# Mutating a nanobody against zebrafish Lrrc39

The target is leucine-rich repeat-containing protein 39 (Lrrc39) from Danio rerio.

Target sequence: MTGVTVCCGTVNSIKALWETRIKKTKDDLKKEKEQKDRRAVGRLTGAWEDRIILAKLKEKIVTEEGRVILRIEKEEWKTLPPALVQLSQIQEWQLHRIGLQRIPRFISSFQSLIVLDLSRNSVTEIPKEIGKLTRLRELLLSYNRVSYVPEELGCCENLEKLELAMNRDLDELPTQLSNLKKLSHLDLSMNQFTTIPDCVVNLPSLEWLDMGSNILETLPDNIHRMEKLHTLWLPRNELEYLPDNISRMKSLDTLVLSKNKLRDIPPLMEGMSNLRFVNFRDNPLTYDVTLPDLNEDVEEEENDREMFGREFMNFYIQEARKRGSQNFTSVLNVMLEGVSETA

Starting nanobody, numbered sequentially along the chain: EVQVVESGGGLVQPGGSLRLSCAASGFTFSSGSYAMAWYRQAPGNQHERVAIITSKGSTNYPDSVKGRFTISRDNAKNTGYLQMNSLKSEDTAVYYCARRYWGEYGYRPEFDYWGQGTQVTVSS

Modelled complex:
Amino acid sequence: MTGVTVCCGTVNSIKALWETRIKKTKDDLKKEKEQKDRRAVGRLTGAWEDRIILAKLKEKIVTEEGRVILRIEKEEWKTLPPALVQLSQIQEWQLHRIGLQRIPRFISSFQSLIVLDLSRNSVTEIPKEIGKLTRLRELLLSYNRVSYVPEELGCCENLEKLELAMNRDLDELPTQLSNLKKLSHLDLSMNQFTTIPDCVVNLPSLEWLDMGSNILETLPDNIHRMEKLHTLWLPRNELEYLPDNISRMKSLDTLVLSKNKLRDIPPLMEGMSNLRFVNFRDNPLTYDVTLPDLNEDVEEEENDREMFGREFMNFYIQEARKRGSQNFTSVLNVMLEGVSETA
Amino acid sequence: EVQVVESGGGLVQPGGSLRLSCAASGFTFSSGSYAMAWYRQAPGNQHERVAIITSKGSTNYPDSVKGRFTISRDNAKNTGYLQMNSLKSEDTAVYYCARRYWGEYGYRPEFDYWGQGTQVTVSS
Repeated sequence: MTGVTVCCGTVNSIKALWETRIKKTKDDLKKEKEQKDRRAVGRLTGAWEDRIILAKLKEKIVTEEGRVILRIEKEEWKTLPPALVQLSQIQEWQLHRIGLQRIPRFISSFQSLIVLDLSRNSVTEIPKEIGKLTRLRELLLSYNRVSYVPEELGCCENLEKLELAMNRDLDELPTQLSNLKKLSHLDLSMNQFTTIPDCVVNLPSLEWLDMGSNILETLPDNIHRMEKLHTLWLPRNELEYLPDNISRMKSLDTLVLSKNKLRDIPPLMEGMSNLRFVNFRDNPLTYDVTLPDLNEDVEEEENDREMFGREFMNFYIQEARKRGSQNFTSVLNVMLEGVSETA
Repeated sequence: EVQVVESGGGLVQPGGSLRLSCAASGFTFSSGSYAMAWYRQAPGNQHERVAIITSKGSTNYPDSVKGRFTISRDNAKNTGYLQMNSLKSEDTAVYYCARRYWGEYGYRPEFDYWGQGTQVTVSS
């Protein structure tokens, strides 16, 4: 082992070490005393405890733009107390980094809920009672531990936004998800999906889909059924080819395919007139293609060219056509010697 | 150190069967969110994914092997398997196993820990 510094022998080094240990010991003792004090309060009668807890919860309620919001951040609430039901008029839960482990079944009492934001917690399941929240527009559960989505989520008929990014074991969705007629925004990034589920392809109003950082190898042949989809994020998958029907996605404006395994670009994509932003970076494309130098005639910021990406795509398709034709033409000329070719 | 070791390859006649093993060390499949995959590479080609099993046990296969290959995992033995039936000459390749890990705060976008591979040859 090289470069290891060994603290030995000096009074100052030893003093610093002991001061660190003393501070740590004091901090640990303080935490122990705080824990004991909480346990003593927790032994109060249920009626007293409910009033104390309810008072704390009422302090977390804010009103913004006419909405009643329960907002808790960076405070430990592994579970939510049943007393919370007394505040069932709450329209938004914004509960971030509170260590929440479960969505309580009494969530069904919150019939006024429009937004349920539980991002960055430890939630492991979505209870079937979620289906009772028919006014719910947004369900945000990114950075949790959800591994299963109940079919009853399909009963949330007003749901417009669903985020389940970084739920590391999530790999499937219930078929009933296609019942969400208003769902326009779906984030399934950073999970274990091996395909785009049929229920996602069948969402009639979907406009924005992120399935980046999954383990997709192919896209479904019927991908074009997503007629309203304008933004599709698929970076960091294992896509080896794109289905020809991707060219039929007439609403598609933004397509990100960086860091996949694509070897070519389907030629029919040249006709996708609404496609403004496309990204093929870091794919093992068969042909090495360099865009012509535009510095002399066109002023463009580097970010603008990268964002548009369409110029690269079209140039690649044209070059692939030329190189494929040159190989065939070269072989034919050798075989048929003397056949005149137009210059 | 984290390693995977592939074994079980060999020479087999068309229509035959082989079972490949992927022995893992330095980590355990049951201790976290791991997907495991089998890839193959014939000379002059890039790696082709032929099977994947997610941490929850969902599997997927390309059409070229669907119905003939079966991926599985034995968490108690810390070993993955690829059962290959009805083998064709087109299945001749070096076969590799790999894993992908989802950490609590970390993201690992690529499969890693490729071993030396094991040769499968399908020939009369």

All structures and binding effects described here are computed predictions, and none has been measured.

## The framework and CDR3

The first variant is P62->K/R99->A/Y107->W/F111->Y. In the starting binder, framework residue P62 grazes target E217, and R99 in CDR3 has no stable partner. Further along CDR3, Y107 hydrogen-bonds to target S213 and rests against it and R236, while F111 lies against target I215 and E238.

The combination is predicted to be beneficial and becomes the template, the design on which further mutations are made. K62 forms a salt bridge with target E240, while the other three new residues make no lasting contact. Salt bridges from binder R49 to target E217 and from binder E104 to target R145 disappear. A positive charge beside an acidic patch may outweigh these losses, but the four mutations cannot be judged separately.

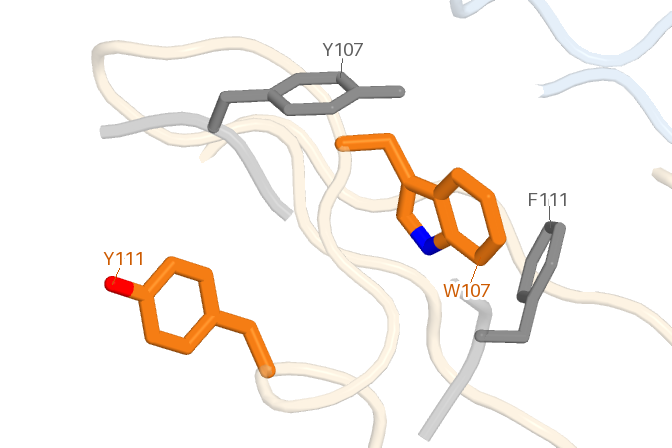
Y107->W/F111->Y, with the old binder laid onto the new pose, old side chains gray and new ones orange; target residues, blue in other close-ups, are too distant to appear. Throughout, dashed lines are the polar contacts of just the one model drawn; a bond that most other predictions lack is treated as absent in the text.

## CDR2 and the middle of CDR3

Next comes S58->N/G103->S/E104->P. S58 in CDR2 hydrogen-bonds to target D171. G103 and E104 in CDR3 only brush target M166 and R168, with E104 also near target Y143.

This variant is predicted to be neutral, so the template stays. N58 keeps the hydrogen bond and also leans on D171, and P104 settles against R168. Added contact does not necessarily improve a prediction.

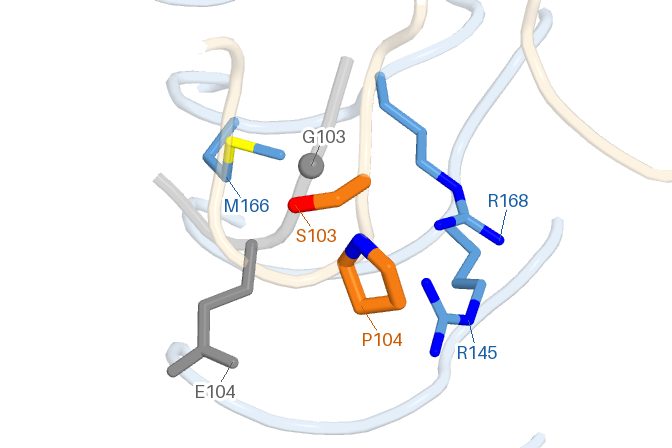
E104->P/G103->S beside target R145, M166 and R168.

Y101->L/W107->Y changes two CDR3 aromatics. Y101 has only marginal contact with target R168, and W107 has no steady partner.

The computed result is essentially unchanged, and neither mutation is kept. Neither L101 nor Y107 engages the target, which suggests that this template depends little on those side chains.

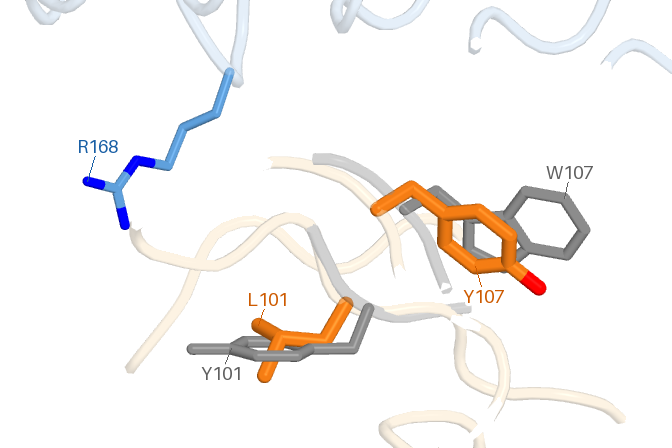
W107->Y/Y101->L with target R168.

S58->N is then made alone, replacing the serine that hydrogen-bonds to target D171.

It is predicted to be neutral and is set aside. The larger amide keeps the bond and adds packing against D171, while binder K56 gains a salt bridge to target E172. Both serine and asparagine can donate a hydrogen bond to a carboxylate, which probably makes them interchangeable here.

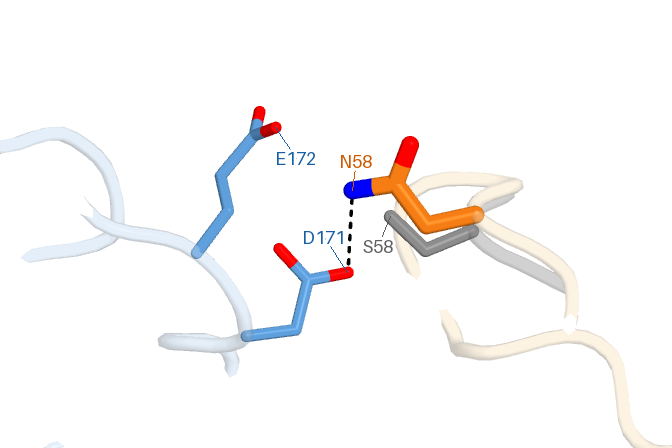
S58->N next to target D171 and E172.

K56->R/Y105->T alters both loops. K56 in CDR2 hydrogen-bonds to the backbone of target S147, lies along S147, D169 and D171, and pairs its charge with D171. Y105 in CDR3 skims target M166 and M190.

The variant performs on a par with the template in silico and is not retained. R56 preserves the lysine's contacts and adds a salt bridge to target E172, while T105 remains barely in reach of M166. This acidic patch appears to accept either basic residue.

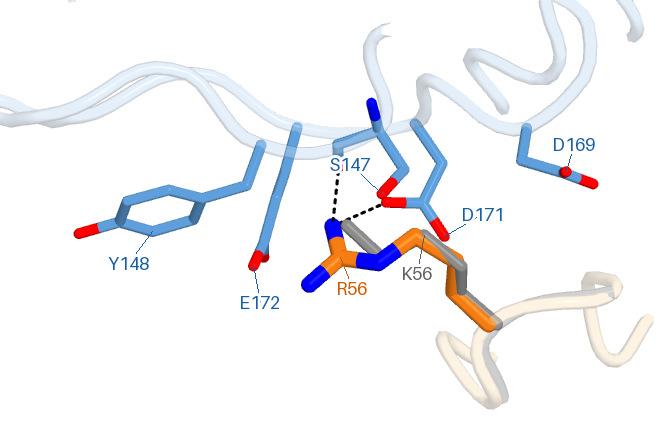
K56->R among target S147, Y148, D169, D171 and E172.

In K56->R/G103->S, the lysine paired with target D171 changes together with the glycine that brushes target M166 and R168.

The predicted effect is neutral, leaving the template in place. R56 again reaches both D171 and E172 of the target, and S103 stays as peripheral as the glycine. The extra salt bridge may be worth little because charged groups must shed water to pair.

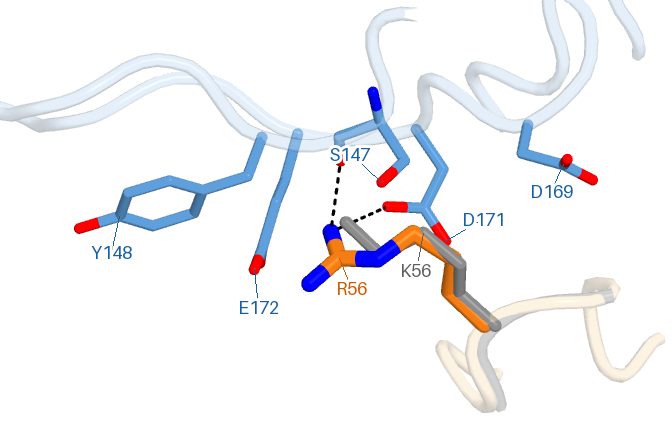
K56->R with target S147 and the acidic D169, D171 and E172.

## CDR3 and its neighbors across the interface

S58->N/R100->K/R108->E combines one CDR2 mutation with two in CDR3. In the template, S58 bonds to target D171, R100 forms a salt bridge with target E238, and R108 has no persistent contact.

This set is computed to be favorable and becomes the new template. N58 bonds to and rests on D171, K100 keeps the bridge to E238, and E108 just reaches target R236. Binder W107 now lies against target I215, and binder K56 and K62 gain bridges to target E172 and E217, respectively. Since S58->N alone is neutral, the gain probably involves the CDR3 mutations, perhaps through a shift in how the loop sits.

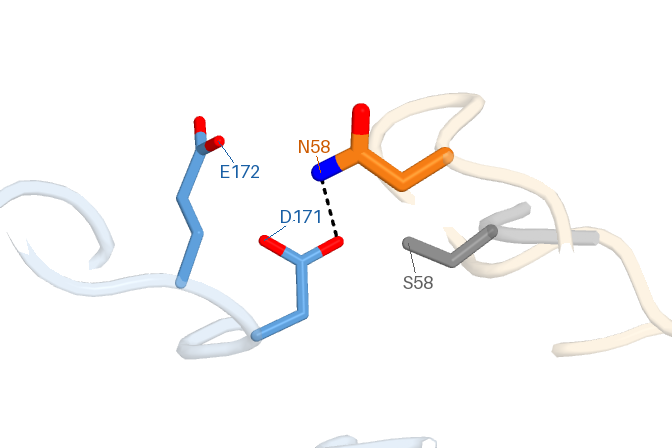
S58->N facing target D171 and E172.

A99->T/G103->S replaces two small CDR3 residues. A99 has no steady contact with the target, and G103 only grazes its M166 and R168.

The pair is predicted to be strongly deleterious and is discarded. The backbone of S103 hydrogen-bonds to R168, while the backbone of binder W102 loses its bond to that residue. Packing of binder Y39 on target E238 and of binder K56 on target S147 is also lost, although new hydrogen bonds form elsewhere. The binder may have shifted, but the contacts do not explain so large a drop.

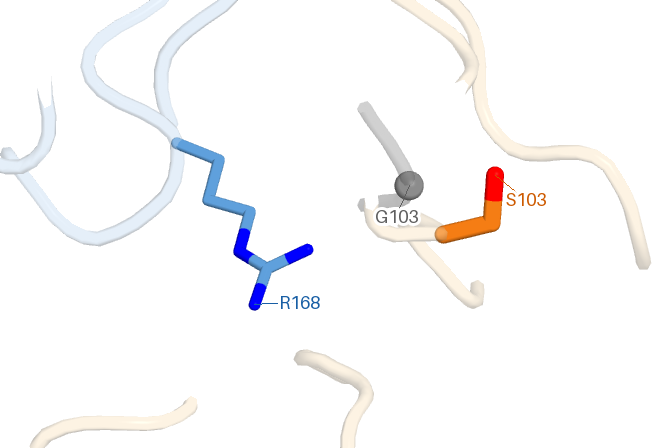
G103->S beside target R168.

Y105->T/E108->R/Y111->L also stays within CDR3. Y105 lightly touches target M166, E108 lightly touches target R236, and Y111 has no stable partner.

This variant slightly outperforms the template in silico and replaces it. T105 skims target M166 and M190, L111 makes no lasting contact, and R108 sits near the like charge of R236, which would ordinarily be repulsive. These contacts do not account for the small gain.

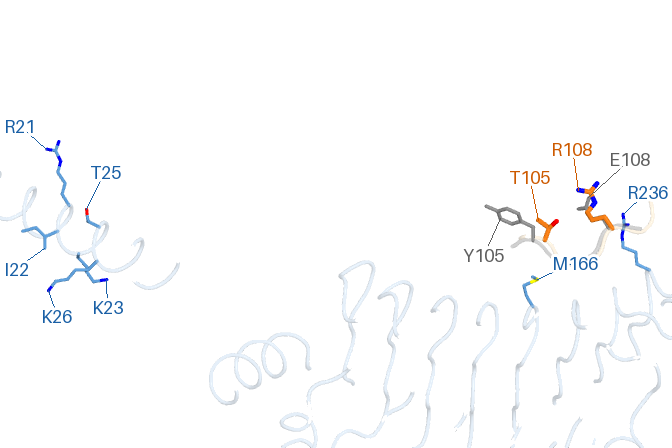
Y105->T/E108->R with target residues including M166, R236, R21 and K26.

K56->R/G103->S is now made on this template. Here K56 already bridges target D171 and E172 and bonds to the backbone of target S147, while G103 brushes target M166 and R168.

The pair is predicted to be neutral and is not carried forward. R56 adds packing against target D169, S103 remains marginal, and binder W102 loses its backbone bond to R168. Small gains and losses may cancel.

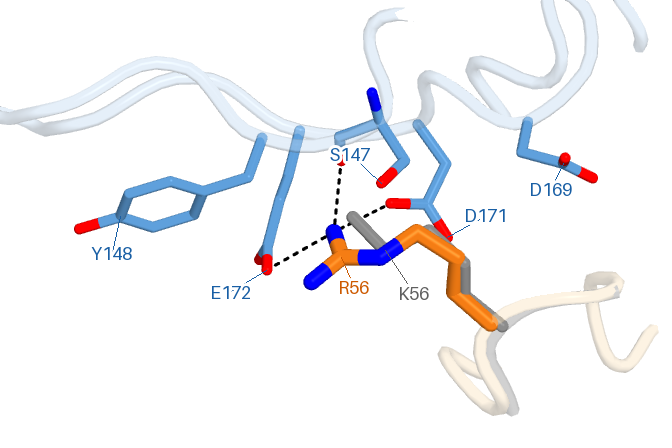
K56->R near target S147, Y148, D169, D171 and E172.

K62->R/A99->T/G103->S changes the framework lysine that bridges target E217 and E240. It also replaces A99, which has no steady partner, and G103, at the fringe of target M166 and R168.

The variant is computed to be about equal to the template, which stays. R62 keeps both salt bridges, consistent with either positive side chain suiting the site, and T99 and S103 gain no contacts. The earlier penalty for A99->T/G103->S therefore seems to depend on context, either the surrounding CDR3 sequence or the residue at 62.

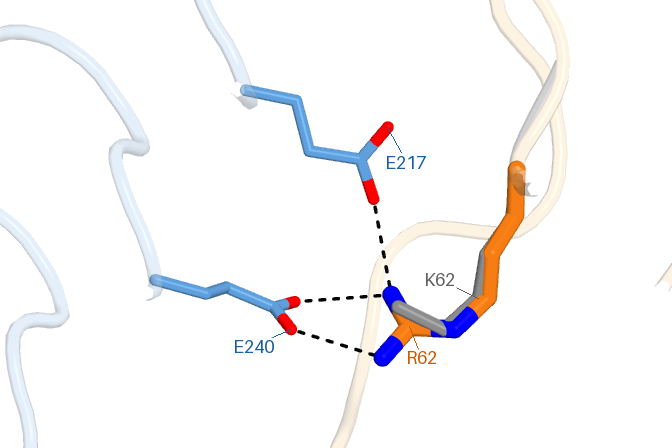
K62->R with target E217 and E240.

## The loops facing target R168 to E172

W102->Y changes a single CDR3 residue. The tryptophan nestles against target R168, N191, Q192 and I215. It hydrogen-bonds to the N191 backbone, and its own backbone bonds to R168.

The mutation is predicted to be deleterious, so tryptophan stays. Y102 keeps the same packing partners and the R168 bond but loses the bond to N191. Elsewhere, binder Q46 loses its hydrogen bond to target R263, and binder E110 its salt bridge to target R236. The indole probably offers a shape and a hydrogen-bond donor position that tyrosine cannot reproduce.

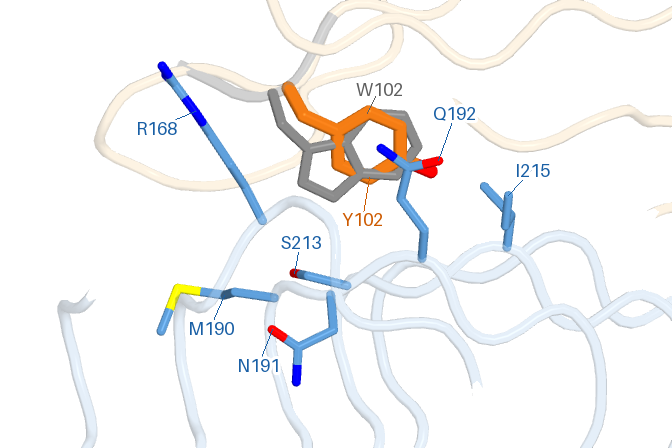
W102->Y amid target R168, M190, N191, Q192, S213 and I215.

K56->N puts a shorter, uncharged side chain in place of the CDR2 lysine that bridges target D171 and E172 and bonds to the backbone of target S147.

It is predicted to be neutral, and the template keeps K56. N56 gives up those bonds, but stays against D171 and hydrogen-bonds to the backbone of target D169. Positive charge thus appears dispensable here, at least when another polar contact replaces it.

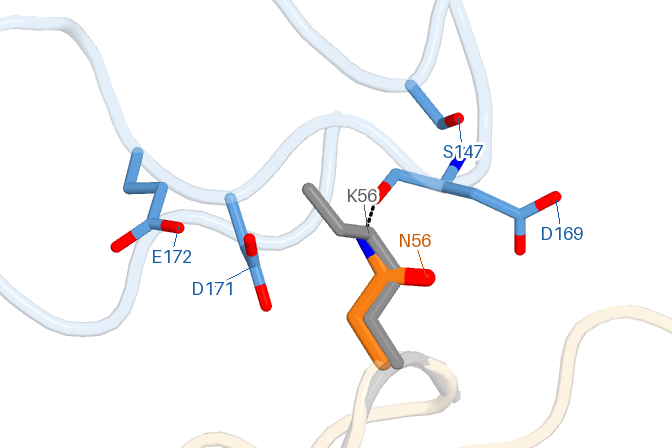
K56->N beside target S147, D169, D171 and E172.

K56->R/G103->S/T105->Y replaces that same bridging lysine and two CDR3 residues at the rim. G103 grazes target M166 and R168, and T105 grazes target M166 and M190.

The variant roughly matches the template in silico and is not adopted. R56 retains the lysine's bonds and also rests on target D169, while S103 and Y105 touch as lightly as their predecessors. The largely unchanged contacts probably explain the unchanged result.

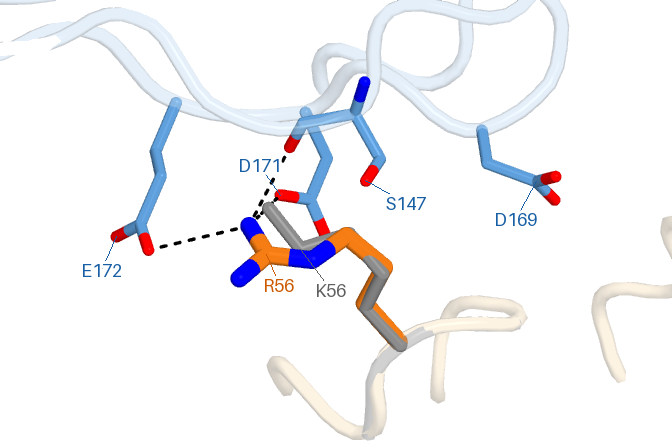
K56->R alongside target S147, D169, D171 and E172.

## The whole interface

The best design is the template produced by Y105->T/E108->R/Y111->L. It carries S58->N/P62->K/R99->A/R100->K/Y105->T/Y107->W/F111->L relative to the starting nanobody, which it far outperforms in silico, and its interface is modelled with confidence.

Final sequence: EVQVVESGGGLVQPGGSLRLSCAASGFTFSSGSYAMAWYRQAPGNQHERVAIITSKGNTNYKDSVKGRFTISRDNAKNTGYLQMNSLKSEDTAVYYCAAKYWGETGWRPELDYWGQGTQVTVSS

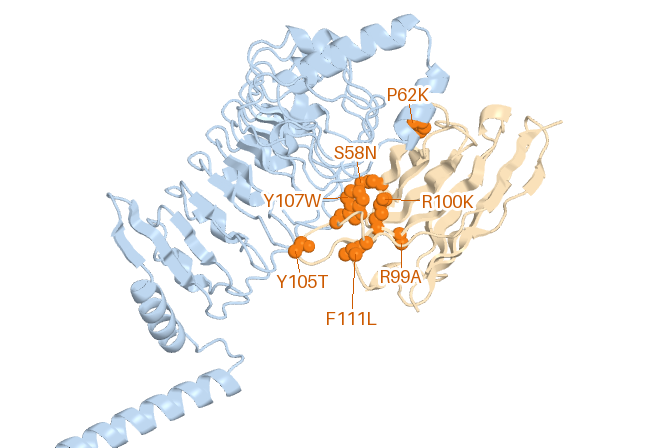
The final complex, with the target pale blue, the binder pale orange and side chains that differ from the start as orange spheres.

The predictions favor tryptophan at binder position 102, set against target R168, N191, Q192 and I215. They also favor designs with positive side chains facing target E217, E238 and E240: lysine or arginine at 62, and lysine at 100, although neither position is tested alone. In CDR2, polar residues suit the target's D169 to E172 stretch, with lysine, arginine or asparagine accepted at 56 and serine or asparagine at 58.

Binder Y39, R49, T54 and S55 supply further hydrogen bonds but are never varied. W107 ends up against target N214, I215 and E238, though its own contribution is unresolved, and position 105 appears tolerant. The predictions argue against tyrosine at 102, and call for caution with A99->T/G103->S, which is tolerated in one setting and strongly unfavorable in another.